The target is an SgcJ/EcaC family oxidoreductase from Actinomycetes.

Target sequence: MNTTALRLAAATLAALALAGAAACSDPSDEDLDLPTNDDIAALFTEWNDALATGNPETVAALYAPDAVLIPTVSNVVRTDHAGIVDYFTGFLPSRPSAVIEQSTINVLDADNAIDTGTYRFTLHQAQGPETVDARFTFVYQRRDDQWLIVNHHSSEMPEP

Starting binder sequence: MKKLTREEIAEGVREAIANKMHWFFIERYIDKSSDNITLEELLSMLSEEDREYVRRNYELSQQ

This is the structural model for those sequences.
Amino acid sequence: MNTTALRLAAATLAALALAGAAACSDPSDEDLDLPTNDDIAALFTEWNDALATGNPETVAALYAPDAVLIPTVSNVVRTDHAGIVDYFTGFLPSRPSAVIEQSTINVLDADNAIDTGTYRFTLHQAQGPETVDARFTFVYQRRDDQWLIVNHHSSEMPEP
Amino acid sequence: MKKLTREEIAEGVREAIANKMHWFFIERYIDKSSDNITLEELLSMLSEEDREYVRRNYELSQQ
């Protein structure tokens, strides 16, 4: 357990419970209120599950009201909820699902994290399924105890 | 790749347009069908509205 980065946030966020015994784990993960890498990775799973609903509003609800989306398959940067709904309206008929191929998570503080990497989409068209590889950045922010996407960039791989 | 008839390809294009799929998907579908149907043949099987939509988007994509 020694690797759960005892990444103490600024002293103003939490008091560590003092333990006098050696080998105690971080005395209070709750006191730090930091997400783990696994907590942030689960946000991708939630996003991918929302895609599977086929409902653009369900996917868009994972984005903050002020989020910006730079999407893979549209030239239009989406800067409001209506624009994000519009993007997923045009994307979800392909019944997309994604698998992360590489991911690097940076927990910036208790309320902010970034997930960056590559994912592979399976898309469905009349000829059958096909795959598209893309690079992503998800920027997450916790607001009122809910993790929301505040920025998402997705671009198709430039090389095979 | 699944072999589709010309009518199946045209219906796939009509459905994708009706579902408001992004041009990215429609263009890839047409391009992958090019061994089975020419663009001219496909366009002749579409409504005037859908034909104009496809032509317009191909022109924009060529920029």
């Amino acid at each position: 357990m020694n690797t759960t980065a005892l990444r103490l946030a600024a002293a103003t966020l939490a008091a560590l419970a003092l333990a006098g015994a050696a080998a105690c784990s971080d005395p209070s993960d709750e006191d730090l209120d930091l997400p783990t890498n696994d907590d942030i990775a689960a946000l991708f799973t939630e996003w991918n599950d929302a895609l599977a609903t086929g409902n653009p509003e369900t996917v868009a609800a994972l984005y903050a009201p002020d989020a910006v989306l730079i999407p893979t398959v549209s030239n239009v940067v989406r800067t409001d909820h209506a624009g994000i709904v519009d993007y997923f309206t045009g994307f979800l008929p392909s019944r997309p699902s994604a698998v992360i191929e590489q991911s690097t998570i940076n927990v910036l503080d208790a309320d902010n994290a970034i997930d960056t990497g590559t994912y592979r989409f399976t898309l469905h068209q009349a000829q059958g399924p096909e795959t598209v590889d893309a690079r992503f950045t998800f920027v997450y922010q916790r607001r009122d105890d809910q993790w929301l996407i505040v920025n998402h960039h997705s671009s198709e791989m430039p090389e095979p | 790749m699944k072999k589709l008839t010309r009518e199946e390809i045209a219906e796939g294009v009509r459905e994708a347009i009706a579902n408001k799929m992004h041009w990215f998907f429609i263009e890839r579908y047409i391009d992958k069908s090019s061994d089975n149907i020419t663009l001219e043949e496909l366009l002749s099987m579409l409504s005037e509205e859908d034909r104009e939509y496809v032509r317009r988007n191909y022109e924009l994509s060529q920029q």

All structures and outcomes here are computed rather than measured, with the effect of each change inferred from a model's assessment of the interface.

The first candidate carries Y29E, in the binder's second helix. Y29 rests against the target's loop residues A126 and Q127 and makes a backbone hydrogen bond to Q127. Predicted binding is stronger, and the candidate becomes the running best. E29 only grazes target Q125, A126 and Q127, so new contacts do not explain the gain. The bulky ring may simply be an awkward fit beside this loop.

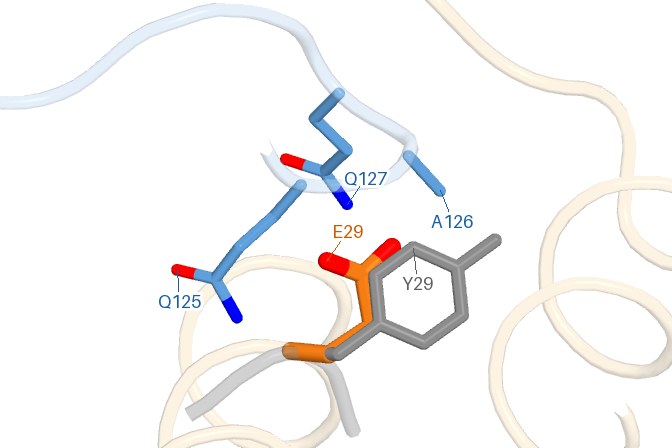
Y29E beside target Q125, A126 and Q127, with the old side chain in gray, the new one in orange and target residues in blue. Each close-up shows one of several predicted models, with close polar atoms joined by dashes; the discussion ignores those that don't recur across predictions.

H22D changes the binder loop leading into the second helix. H22 lies against target V73, Y87, G90 and F91, and hydrogen bonds to the backbones of Y87 and G90. The calculation strongly disfavors the change, which is dropped. The model cannot place this binder reliably. Aspartate is probably too short to fill the site, and its negative charge would be poorly suited to nonpolar side chains and backbone carbonyls.

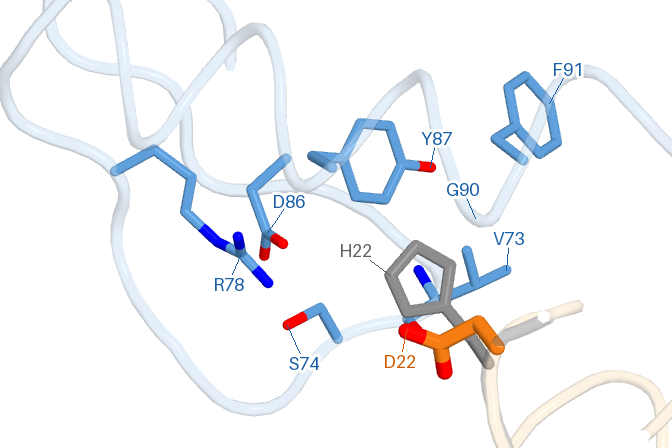
H22D among target V73, Y87, G90 and F91.

E29I replaces the glutamate that brushes target Q125, A126 and Q127. Predicted affinity is higher, making this the running best. I29 sits against A126, and binder R28 gains a contact with Q125. A compact nonpolar side chain plausibly suits the alanine's methyl group better than a charge does, while still avoiding the bulk of tyrosine.

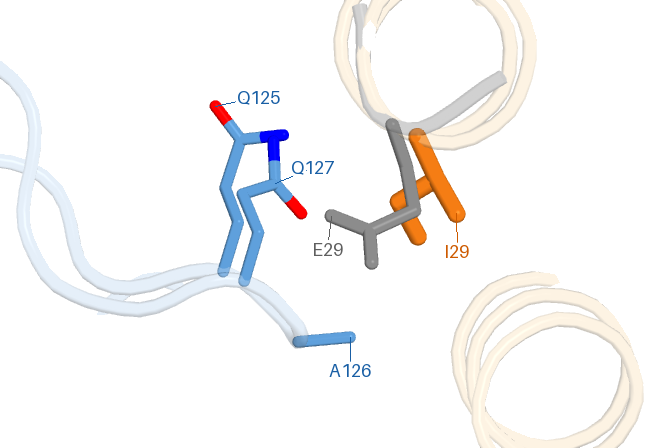
E29I next to target Q125, A126 and Q127.

H22G removes the imidazole ring that the binder sets among target V73, Y87, G90 and F91. Predicted binding is much weaker, so H22 stays. No dependable pose emerges. Glycine could in principle keep the backbone bond to G90, which suggests that the side chain is what matters, though a more flexible loop may also contribute.

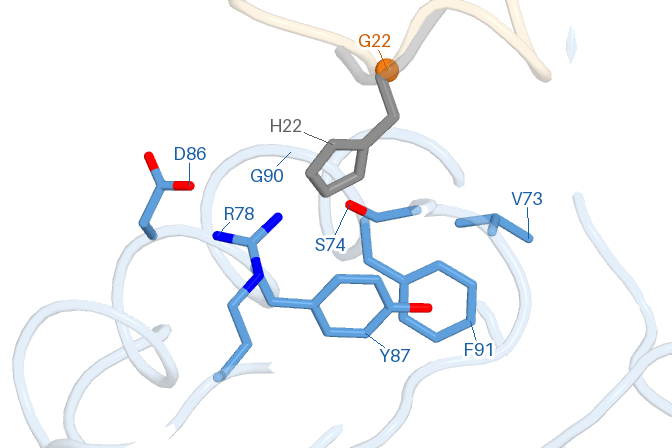
H22G laid onto the earlier design's pose, near target V73, Y87, G90 and F91.

N19Q lengthens a residue in the binder's first helix that touches target P93. Predicted affinity is about the same, and the running best keeps N19. Q19 meets the same proline and nothing else, so this spot appears to accept either amide.

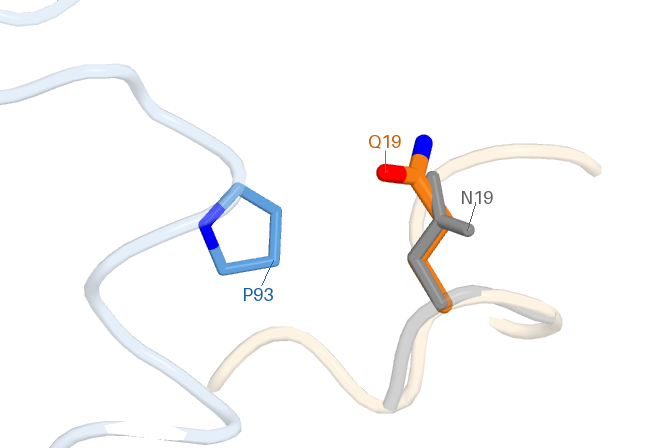
N19Q beside target P93.

K32Y falls in the binder's second helix, where K32 lies against target E130, its salt bridge partner in the starting design. The change is predicted to weaken binding greatly and is discarded. The binder shifts to a different pose, in which Y32 barely reaches target A82 and binder R28 no longer rests on Q125. A positive charge near E130 probably helps hold the helix in position, which a neutral ring cannot do in the same way.

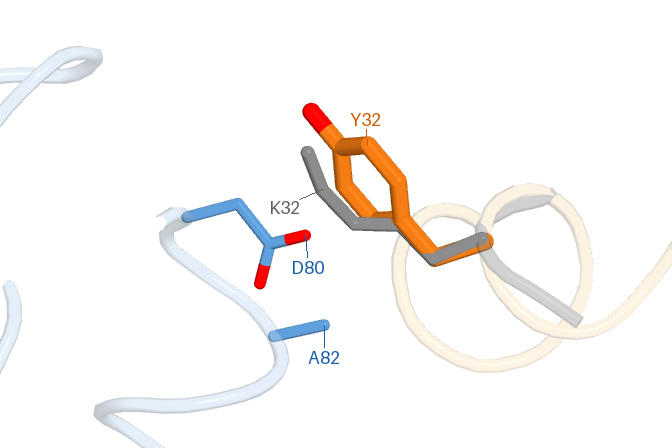
K32Y near target D80 and A82, with the old binder laid onto the new pose.

R28Y is one helical turn earlier. Binder R28 forms a salt bridge with target E130, and both contacts and hydrogen bonds to Q125. Predicted affinity is far lower, and R28 is retained. The model finds no convincing arrangement for the pair. The likely cost is the loss of a long, positively charged hydrogen bond donor facing an acidic part of the target's strands.

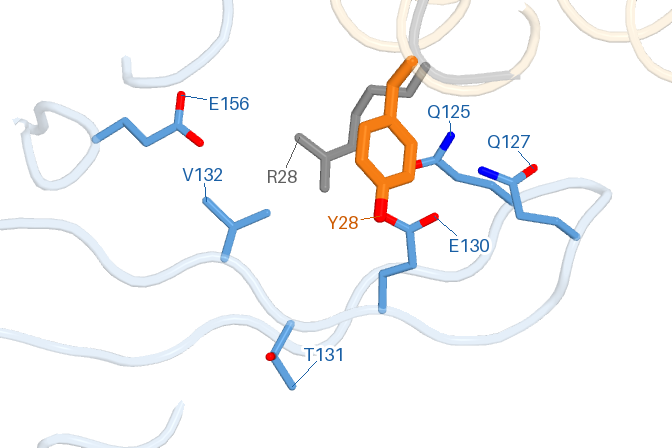
R28Y laid onto the earlier design's pose, near target Q125, E130 and E156.

K2M alters the binder's N-terminal loop, where K2 shares a backbone-to-backbone hydrogen bond with target Q127. The calculation has no real preference, so the running best stands. M2 makes no lasting contact with the target, and binder R28 loses its contact with Q125. Neither that contact nor the backbone bond seems essential.

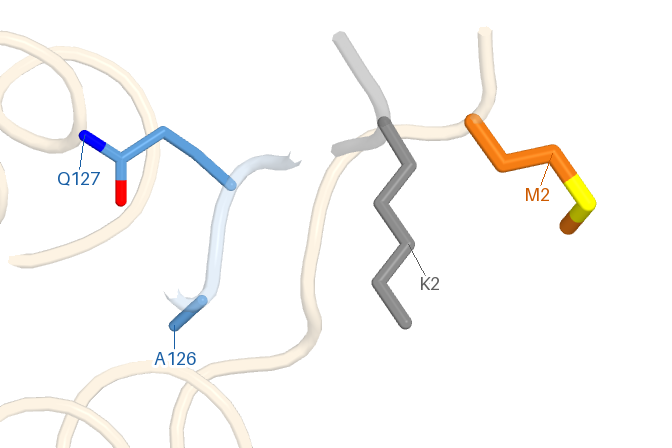
K2M near target A126 and Q127.

M21L swaps one nonpolar side chain for another in the loop between the binder's first two helices. M21 rests on P93 and S94 in a target helix. Predicted binding is much weaker, and the change is not kept. L21 still touches both residues, but binder N19 loses P93 and binder H22 loses V73. Branched leucine may fit less easily than slender, flexible methionine, nudging its neighbors out of place.

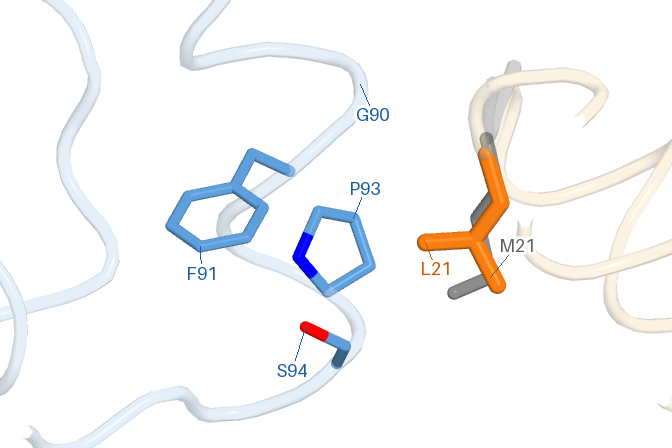
M21L against target P93 and S94.

H22Q puts an amide in place of the binder ring that contacts target V73, Y87, G90 and F91 and bonds to the Y87 and G90 backbones. The change is disfavored by the calculation, and histidine remains. Q22 keeps both hydrogen bonds and adds one to the backbone of target D86, but it loses F91, and binder R28 comes away from Q125. Glutamine's reach and ability to donate hydrogen bonds may explain why it costs less than aspartate or glycine. An extra bond apparently does not make up for a flat ring against F91.

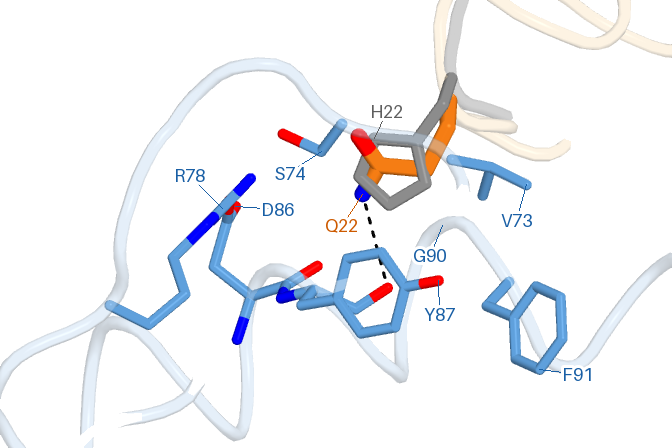
H22Q among target V73, D86, Y87, G90 and F91.

L4K brings a charge into the binder's N-terminal loop, where L4 leans on target A126 and Q127. Predicted affinity drops sharply, so L4 stays. K4 touches Q127 and hydrogen bonds to the backbone of A126. However, binder M1 loses its contacts with Q127 and E130, and binder K2 loses its backbone bond to Q127. Leucine's particular nonpolar shape may be what seats this end of the chain.

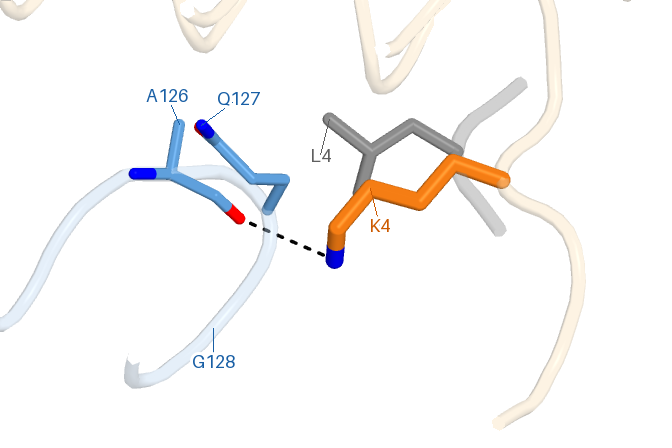
L4K beside target A126, Q127 and G128.

F24W enlarges an aromatic residue in the binder's second helix whose only target contact is V73. The change is predicted to strengthen binding and joins I29 in the running best. W24 keeps V73, reaches L123, V132 and E156 on the target's strands, and hydrogen bonds to E156. The indole seems well matched to this patch, with a broad face for the nonpolar side chains and an NH for the carboxylate.

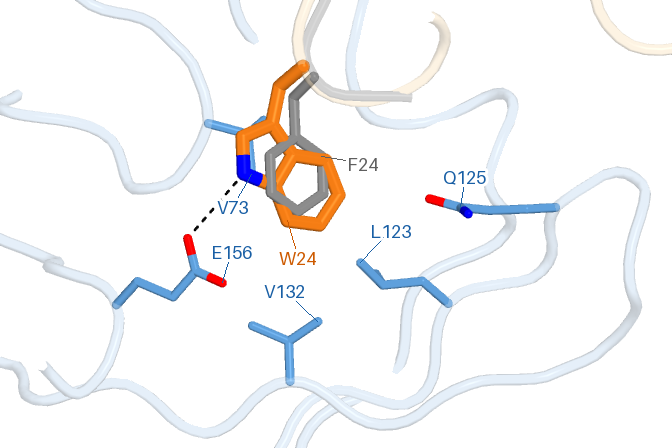
F24W among target V73, L123, V132 and E156.

K2N again replaces the binder lysine whose backbone bonds to target Q127. Predicted binding is essentially unchanged, and K2 is kept. N2 has no stable partner on the target, and binder M1 slips off Q127. Together with the methionine result, this suggests that the side chain at position 2 matters little.

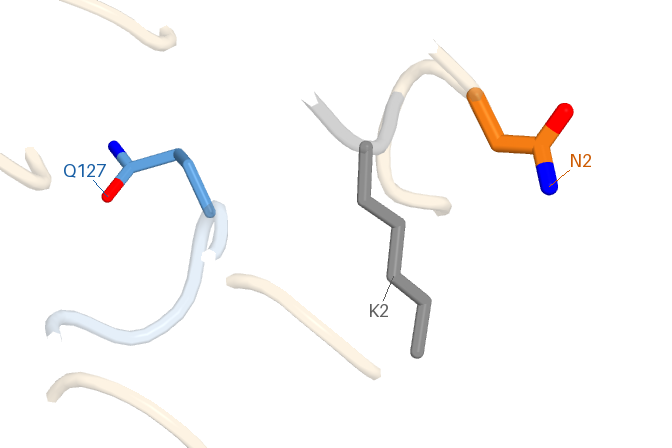
K2N near target Q127.

F25L trims a residue in the binder's second helix that contacts target V73, F91, S94, L123 and Q125. Predicted affinity is lower, leaving the running best as it is. L25 keeps F91, S94 and Q125 and adds a backbone hydrogen bond to Q125, but reaches neither V73 nor L123. Elsewhere, binder W24 loses L123, L4 loses A126 and M1 loses Q127. Leucine is probably too small to span this largely nonpolar site.

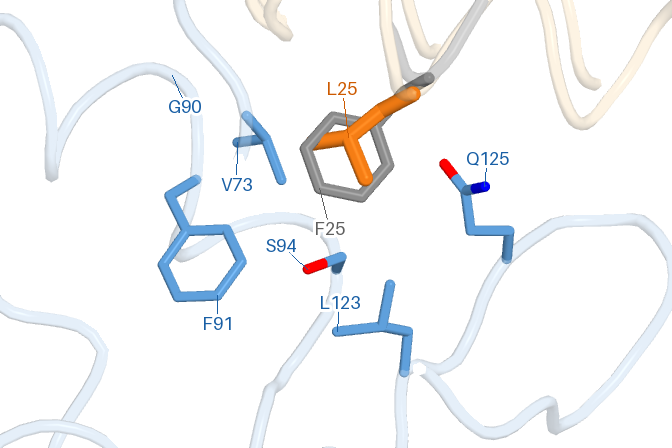
F25L among target V73, F91, S94, L123 and Q125.

K20N sits just after the binder's first helix, at a loop position that makes only glancing contact with target G90. The calculation disfavors it heavily, and K20 stays. The binder's placement becomes uncertain, which so slight a contact does not explain. One possibility is that the change reshapes the loop carrying M21 and H22.

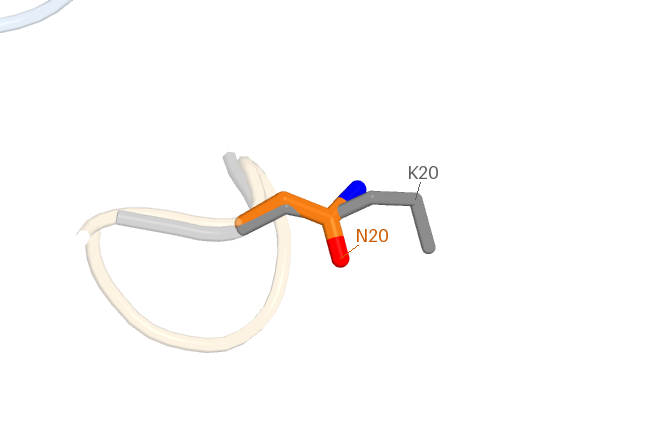
K20N laid onto the earlier design's pose, with no target residue close enough to be drawn.

L4Y substitutes a large ring for the binder leucine lying against target A126 and Q127. Predicted binding is far weaker, and the change is set aside. The model settles on no trustworthy pose. Tyrosine may be too bulky for the space that leucine occupies.

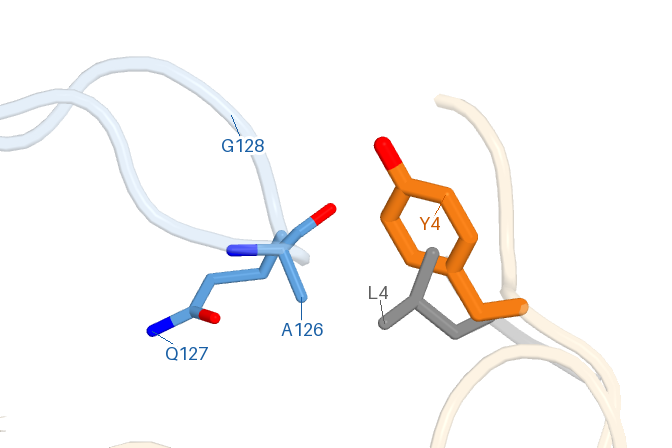
L4Y laid onto the earlier design's pose, near target A126, Q127 and G128.

L4V shortens that same binder leucine at target A126 and Q127. This is predicted to weaken binding severely, so L4 is retained. Here too the modelled complex is unreliable. Valine is nonpolar but has less reach and branches closer to the backbone. Taken with lysine and tyrosine, it suggests that the position depends on leucine's shape, whether for meeting the target or for arranging the binder's own N-terminus.

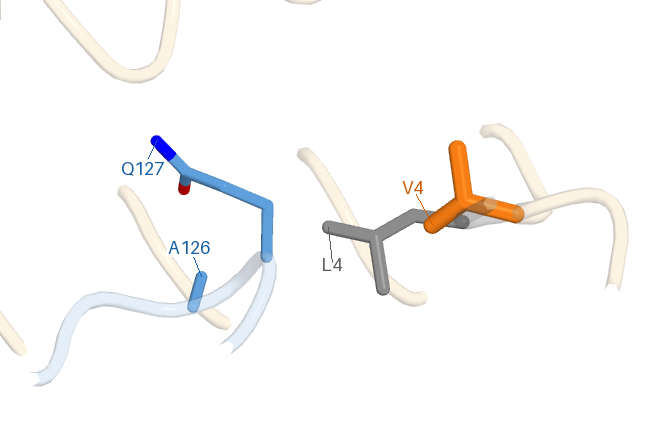
L4V laid onto the earlier design's pose, near target A126 and Q127.

The best design overall carries F24W and Y29I, the latter reached by way of glutamate. Its predicted binding is much stronger than that of the starting binder, and its interface is modelled with confidence.

Final binder sequence: MKKLTREEIAEGVREAIANKMHWWFIERIIDKSSDNITLEELLSMLSEEDREYVRRNYELSQQ

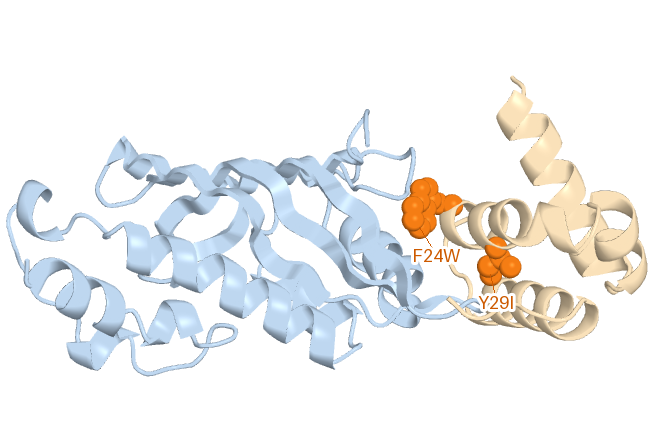
The whole final complex, with the target in pale blue, the binder in pale orange and the side chains that differ from the start as orange spheres.

For this target, the predictions favor an interface built on three ring-bearing binder residues. Histidine at 22 lies against target Y87, G90 and F91 and hydrogen bonds to the backbone there. Tryptophan at 24 covers target V73, L123 and V132 and bonds to E156, while phenylalanine at 25 spans V73, F91 and L123. Around them, the calculation prefers positive charge at binder 28 and 32, with R28 forming salt bridges to target E130 and E156. It also favors unbranched methionine at 21 against target P93 and S94, leucine at 4 against A126 and Q127, and compact isoleucine at 29 beside that same loop. Binder positions 2 and 19 tolerate the changes tried.

The predictions argue against smaller side chains at binder 22 and 25, tyrosine at 28, 29 or 32, and even conservative swaps at 4 and 21. K20 is best left in place despite its slight contact with the target. A new hydrogen bond is not enough by itself, since at 4, 22 and 25 it comes with lost packing and weaker predicted binding.